A binder for this site has to cover exposed hydrophobic side chains on helices and a glycine-rich loop, while finding partners for the polar side chains and backbone groups among them. The target is a IIA component domain protein of the mannose/fructose/sorbose family of PTS systems, and the binder is an 85-residue miniprotein that faces it with a β-sheet. All structures and binding effects here are computed, not measured, and may be mistaken.

Target sequence: MVAIIIGTHGNFSEELVRSSEMIFGKQSNVGYITFKQGEGLEELAAKYSVVMDQLYTDDGVLFMVDLFGGSTYNAASMIALENENMDVVTGVNLPMLIETFESMSFSNVQELKEIAITAGLASVKSLKDTEVNDL

Starting binder: GRRLTVFINIEDLKNGKSQVSITQVDPEDGYEYMVSFIVDHISSDDDIEELIEEVAEEYFGSAEIVSVTILSKGFIRLVMLEKEI

Predicted starting complex, target first:
Amino acid sequence: MVAIIIGTHGNFSEELVRSSEMIFGKQSNVGYITFKQGEGLEELAAKYSVVMDQLYTDDGVLFMVDLFGGSTYNAASMIALENENMDVVTGVNLPMLIETFESMSFSNVQELKEIAITAGLASVKSLKDTEVNDL
Amino acid sequence: GRRLTVFINIEDLKNGKSQVSITQVDPEDGYEYMVSFIVDHISSDDDIEELIEEVAEEYFGSAEIVSVTILSKGFIRLVMLEKEI
């Protein structure tokens, strides 16, 4: 089972996990960190490390972060670069978590990363731009 | 002077250009500052070195570059030292 760690500015990660539990139920091997004002790379790396110590990471880790190029991304990326069984995806949203949690028990990190990206991109729609040609 | 740790992320775009993101946490106020812009495609080490010098000059004034670490393709850690008044 791949470990999932959500990292976001502020408490967004905690609230994303709580929201996902309303839909999919509680999941094992899932953790999160919160990036608070005044923290930097070392504090974030330490937070990720503490969460990783509480999870089963032998099958790899997928970091799911809020903002490409932000501190949550940079800290996770420095960790993931040191291990071939780790990766980072950005733009985390609720559909990404739900699809990831459904698949985390039977996917490797690379497969799970592609599932998350596909779900995230597919989830963003406009009412006015969505047309059904068969209507 | 104070030390600044800055991250530069470069993402290749489909139109032959690159998106550059520059991020730091300001040690005085503790806020994260991000700036992003699009440039012509960056593919060589000389292009990256020129970008780093321009970033340091434009966004951080006359701060001196202490170290540059290319962590992976398009992921750069820049450490600088601000000069005191």

Each step applies its swaps to the baseline, the best design so far, which changes only where stated. Residues belong to the binder unless assigned to the target.

Step 1, A63S/I65G/I76Y, changes two loop residues and one on strand 5, none in steady contact with the target. Predicted binding is improved, and the swaps enter the baseline. The new residues form no lasting contacts either, so the interface does not explain the gain.

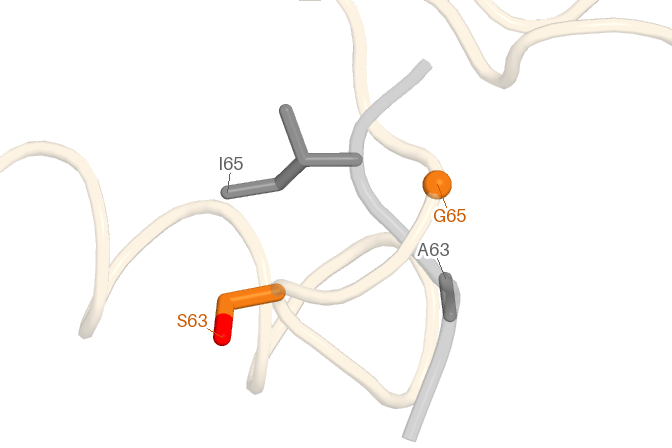
A63S and I65G, with old side chains gray and new ones orange; target residues, blue elsewhere, are too distant to appear. These views use one predicted model apiece and draw its polar contacts as dashes; the text follows the consensus of the predictions, so the two can differ.

Step 2 is S21K/E32L/L71Y. E32, on strand 3, hydrogen-bonds to target H9 and S71 and lies against target F35; S21 grazes target F68 and G69, and L71 meets target M78. The swaps are expected to hurt badly. No reliable binding mode emerges, plausibly because leucine cannot accept the glutamate's hydrogen bonds.

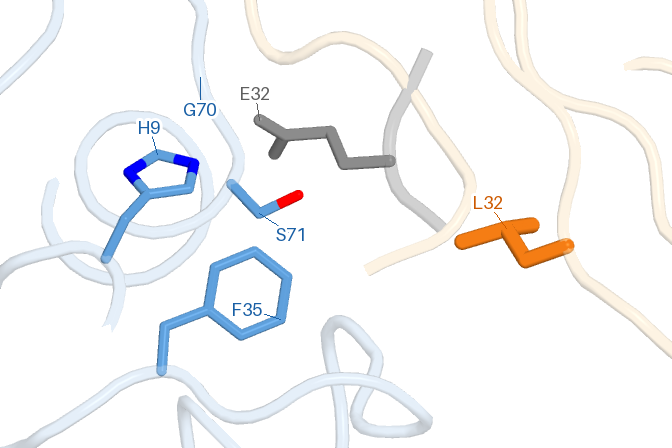
E32L overlaid on the earlier pose, with target H9, F35, G70 and S71.

In step 3, G30D/Y31H/F75L, the glycine pairs backbones with target G38, the tyrosine hydrogen-bonds to target Q37, and the loop phenylalanine covers target N74, S77, M78 and L81. Predicted binding is greatly reduced. The binder's placement becomes uncertain, and disturbing either patch could be responsible.

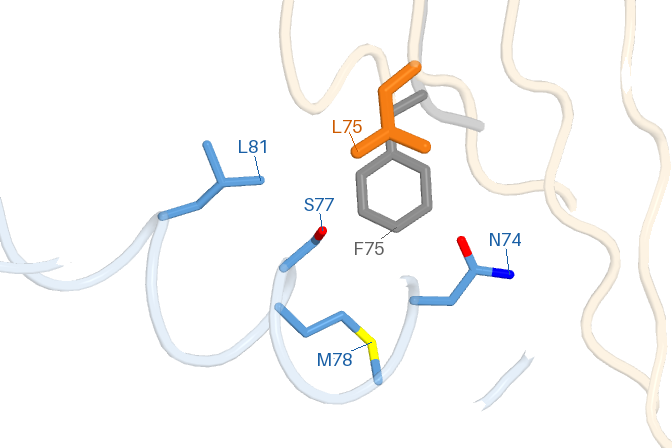
F75L with target N74, S77, M78 and L81.

Step 4, S21Y/S43L/F75D, alters the same phenylalanine, the serine near target F68, and a loop serine outside the interface. A large loss of affinity is expected. The complex is again poorly defined, and a carboxylate may be ill suited to target M78 and L81.

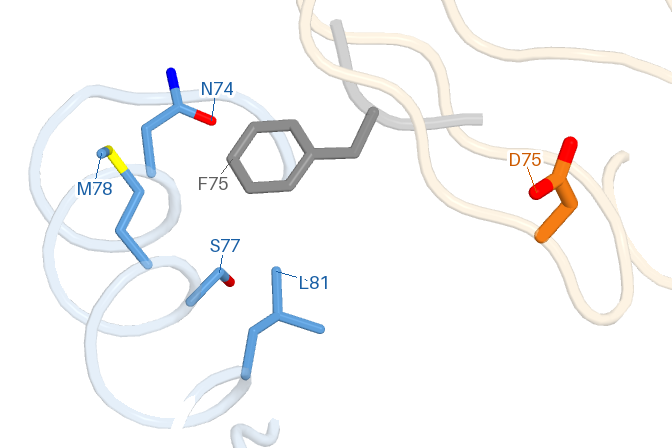
F75D overlaid on the earlier pose, with target N74, S77, M78 and L81.

Step 5 is Q19E/S21Y/F37Y. On strand 2, Q19 and S21 only brush target F68, while F37 has no steady partner. The set is expected to help and becomes the baseline. Of the new residues only Y21 engages the target, resting against its F68, and M80 now reaches target M78. Ring-to-ring packing is a likely contributor, though it is not isolated.

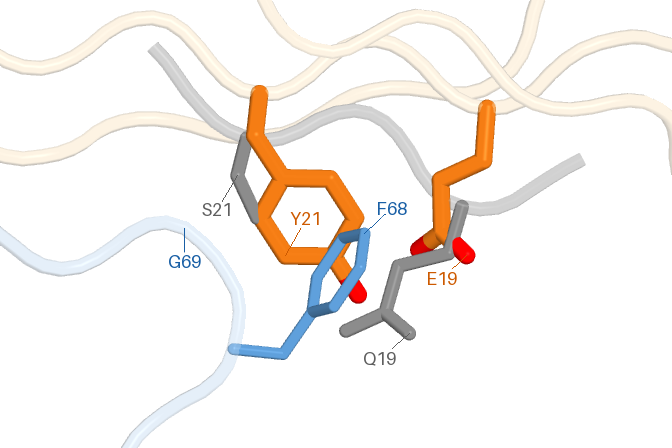
S21Y and Q19E with target F68 and G69.

Step 6, F7L/E32I/L78Y, replaces the hydrogen-bonding glutamate along with F7, which touches target L41, N74 and M78, and L78, which touches target S77, M78 and L81. Predicted binding is sharply reduced. No dependable pose remains, consistent with a need for the carboxylate, although the other swaps may contribute.

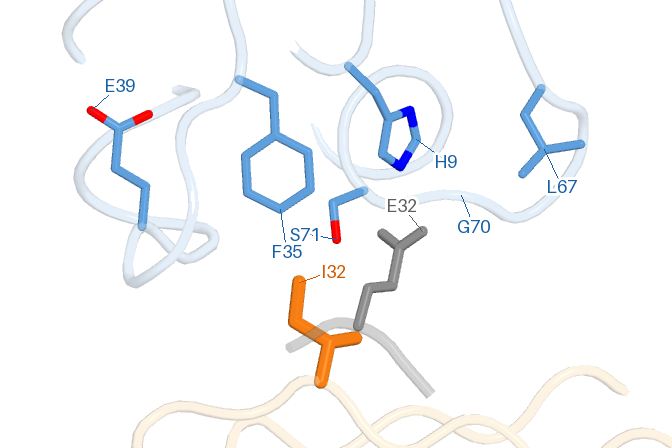
E32I overlaid on the earlier pose, with target H9, F35, L67 and S71.

Step 7, R3T/Y21L/L78Y, changes an arginine salt-bridged to target E42, the ring on target F68, and that same strand 5 leucine. It is expected to reduce affinity greatly. L21 still meets target F68, and Y78 hydrogen-bonds to the target N74 backbone, but the salt bridge disappears and L71 leaves target M78. Lost charge pairing or crowding by tyrosine could explain this.

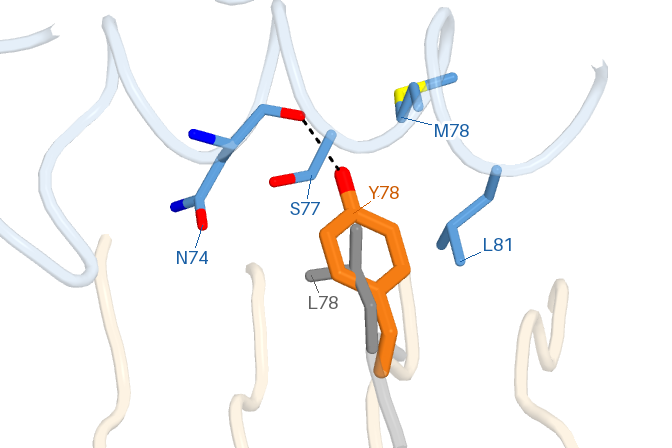
L78Y with target N74, S77, M78 and L81.

Step 8, F7T/G30N/M80L, involves two residues lying against target M78 and the glycine paired with target G38. Predicted binding is much reduced. N30 keeps the backbone bond, but T7 reaches only target N74 and L80 disengages. Uncovering target L41 and M78 is a probable cost.

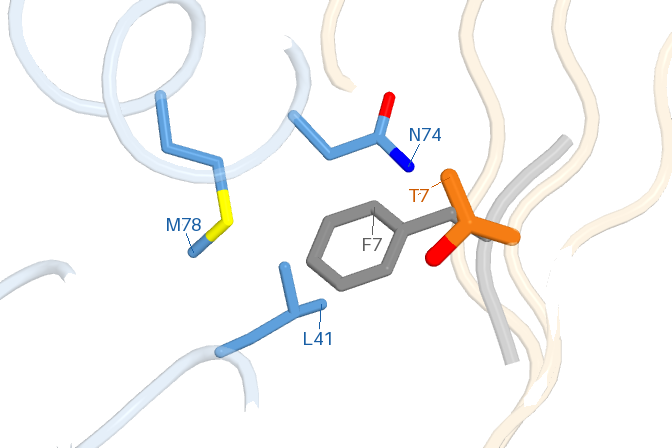
F7T with target L41, N74 and M78.

In step 9, R3K/E11L/N15D, the arginine pairs with target E42, E11 on strand 1 skims target F68, and N15 has no steady contact. These swaps are expected to enhance affinity and are carried forward. K3 preserves the salt bridge, and L11 settles against target F68, whose ring presumably suits leucine better than a charged group.

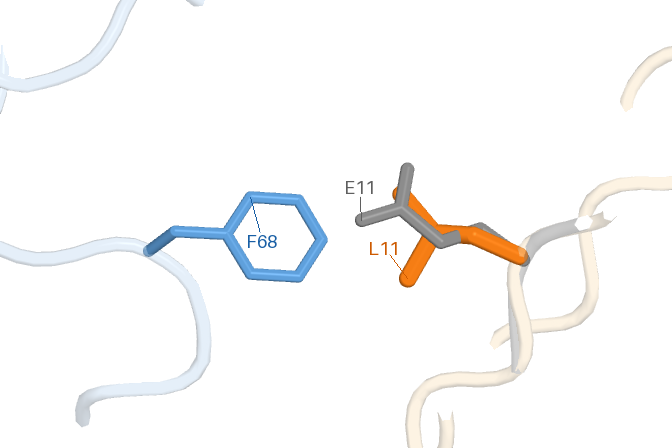
E11L with target F68.

Step 10 is T23S/V25D/Y59F. T23 hydrogen-bonds to the target G69 backbone, V25 lightly touches target F35, E39 and S71, and helical Y59 is outside the interface. The combination is expected to hurt severely. The binder cannot be placed with confidence, perhaps because D25 brings negative charge near target E39.

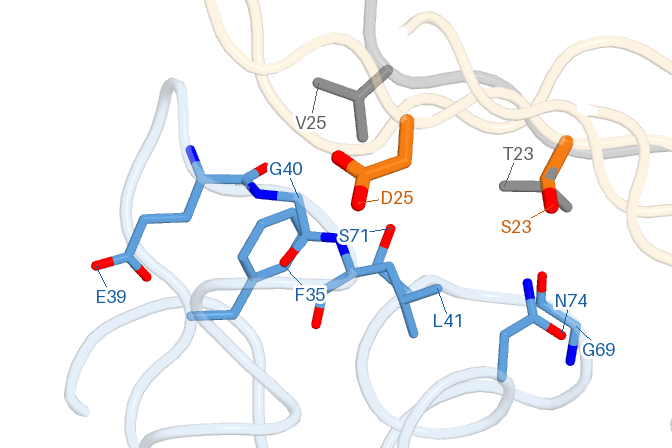
T23S and V25D overlaid on the earlier pose, with target F35, E39, G69 and S71.

Step 11 is Y21N/L71K/Y76F. In this baseline Y21 covers target F68, L71 on strand 4 spans target M78, L81 and E82, and Y76 hydrogen-bonds to target Y73 and touches target L81. Predicted binding is reduced. K71 gains a salt bridge to target E82, but F76 lacks the bonding hydroxyl. Although F76 reaches target F68, positions 9, 11 and 21 all leave it, and these losses appear to outweigh the new charge pair.

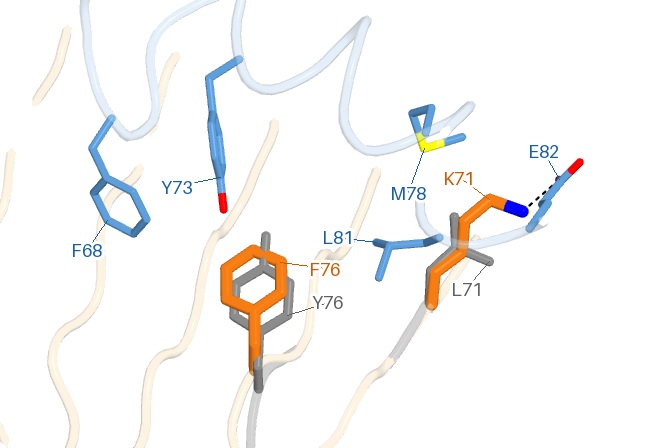
L71K and Y76F with target F68, Y73, M78, L81 and E82.

Step 12, K3R/E32V/M34R, alters the partner of target E42, the glutamate at target H9 and S71, and a methionine on target L67 and G69. Expected affinity falls steeply. V32 and R34 touch only target L67, and both the salt bridge and the G30 backbone bond vanish. Losing these polar links along with the glutamate's is the likely cause.

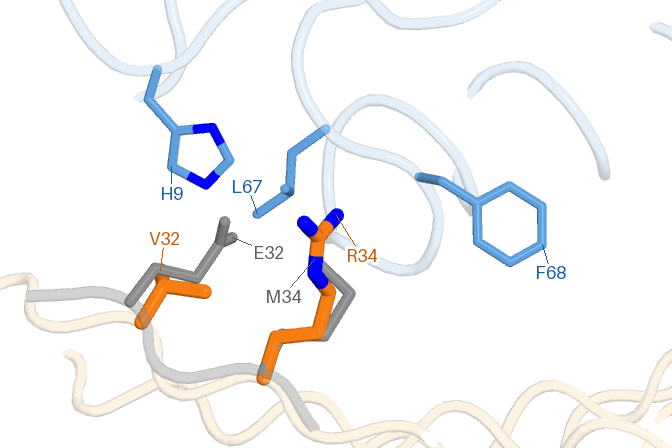
E32V and M34R with target H9, L67 and F68, the old binder overlaid on the new pose.

Step 13, K3Y/E32R/M80V, changes the same lysine and glutamate, plus the methionine on target L41 and M78. Predicted binding is strongly reduced. There is no convincing pose; arginine, a long hydrogen-bond donor, probably cannot stand in for a carboxylate.

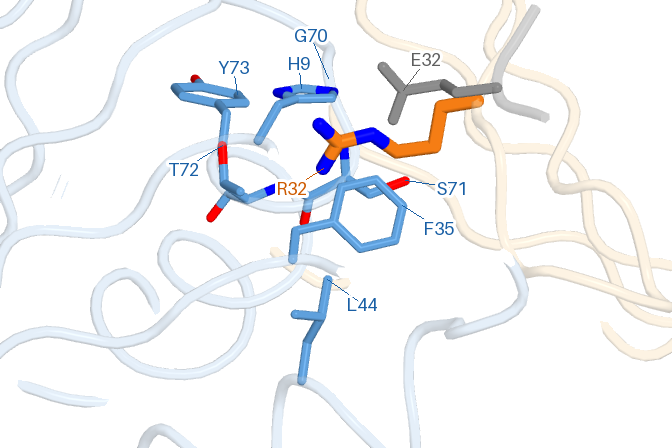
E32R overlaid on the earlier pose, with target H9, F35, G70 and S71.

Step 14, F7V/Y21W/Y76L, exchanges three aromatics: F7 on target L41, N74 and M78, Y21 on target F68, and Y76 on target Y73 and L81. Predicted binding is essentially unchanged, and the baseline stays. V7 retains target L41 and N74, W21 covers target F68, and L76 makes only glancing contacts. Positions 7 and 76 may tolerate smaller hydrophobes, unless tryptophan is masking a cost.

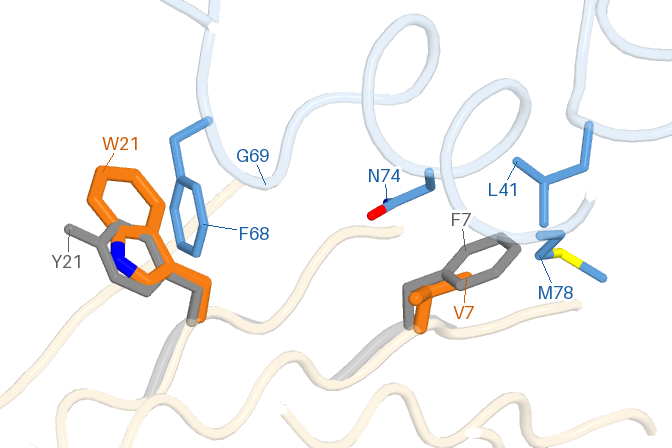
F7V and Y21W with target L41, F68, G69, N74 and M78.

In step 15, G30M/K73Q/Y76W, the glycine bonds to target G38, the lysine grazes target L81, and the tyrosine bonds to target Y73. The swaps are expected to hurt considerably. W76 keeps that bond and packs more widely, and Q73 rests on target L81, but M30 and D29 lose their backbone bonds to target G38 and Q37. Extra packing apparently cannot make up for loosening this edge.

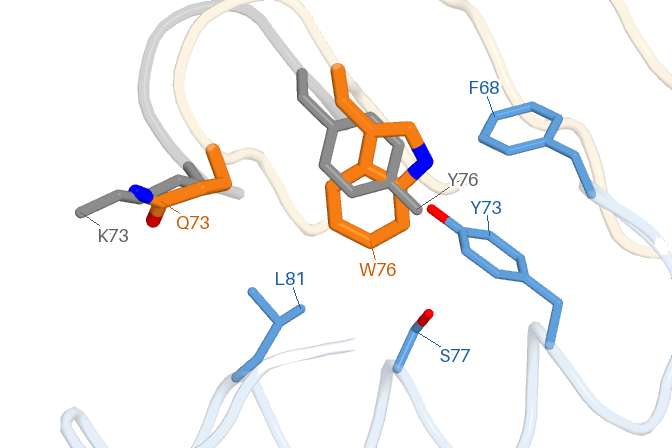
Y76W and K73Q with target F68, Y73, S77 and L81.

Step 16, L11R/Y21H/D29P, replaces two residues on target F68 and the loop aspartate whose backbone bonds to target Q37. Predicted binding is greatly reduced. All three contacts persist, so they do not explain the drop; more polar side chains may simply be poorer partners for the ring.

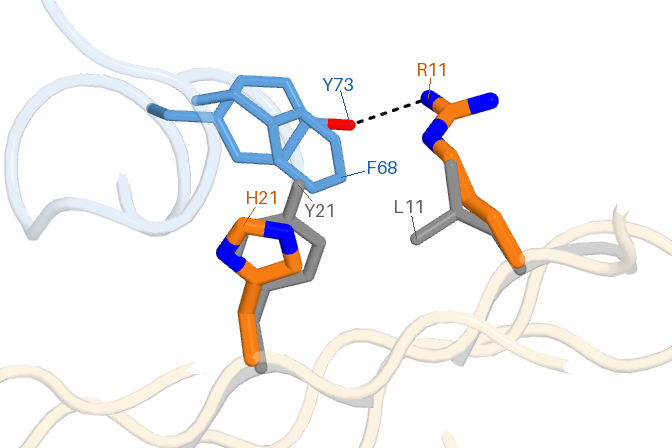
L11R and Y21H with target F68 and Y73.

Step 17, K3R/L11I/Y31A, changes partners of target E42, F68 and Q37, respectively. It is expected to reduce affinity substantially. I11 holds its contact, but R3 and A31 disengage, and the backbone bond to target G38 shifts from G30 to D29. Since arginine formed the salt bridge in earlier baselines, removing the Y31 ring is the more plausible cause.

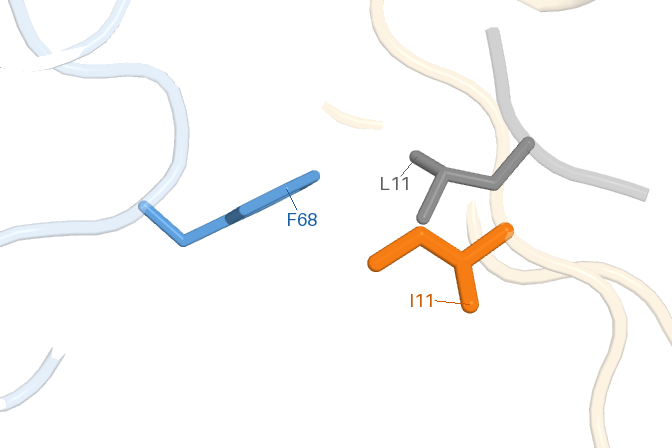
L11I with target F68.

Step 18, L11A/E32K/L71P, replaces the leucine on target F68, the glutamate at target H9 and S71, and the leucine on target M78, L81 and E82. Predicted binding is severely reduced. No trustworthy arrangement results; charge reversal, a strand-disrupting proline and lost packing could each contribute.

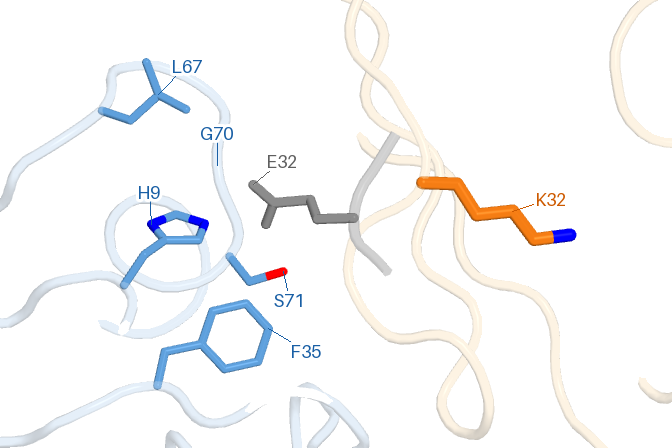
E32K with target H9, F35, L67, G70 and S71.

The best design is the baseline from step 9, carrying A63S/I65G/I76Y, Q19E/S21Y/F37Y and R3K/E11L/N15D. Its predicted binding is greatly improved over the start, and its interface is modelled with confidence.

Final binder: GRKLTVFINILDLKDGKSEVYITQVDPEDGYEYMVSYIVDHISSDDDIEELIEEVAEEYFGSSEGVSVTILSKGFYRLVMLEKEI

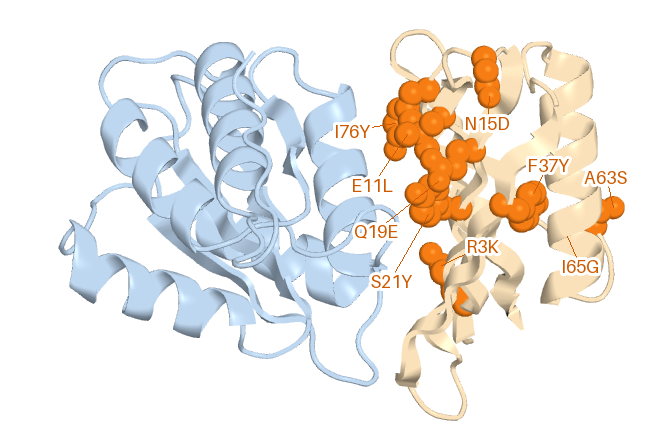
The final complex, with the target pale blue, the binder pale orange, and side chains that differ from the start as orange spheres.

Because swaps always come in groups, single-position preferences are inferences. The predictions favor glutamate at 32 for target H9 and S71; every set placing a hydrophobic or positive residue there fares far worse. They also favor G30 and Y31 against target G38 and Q37, and lysine or arginine at 3 where it reaches target E42. N9 and T23 supply further hydrogen bonds to target N74 and G69.

Around these polar links, the predictions favor hydrophobic cover: leucine at 11 and a large aromatic at 21 for target F68, M34 for target L67, and F7, L71, L78 and M80 across target L41, M78 and L81, with some latitude at 7 and 76. They disfavor replacing G30, trimming Y31, enlarging L78 to tyrosine, and putting polar or charged side chains in place of this hydrophobic cover.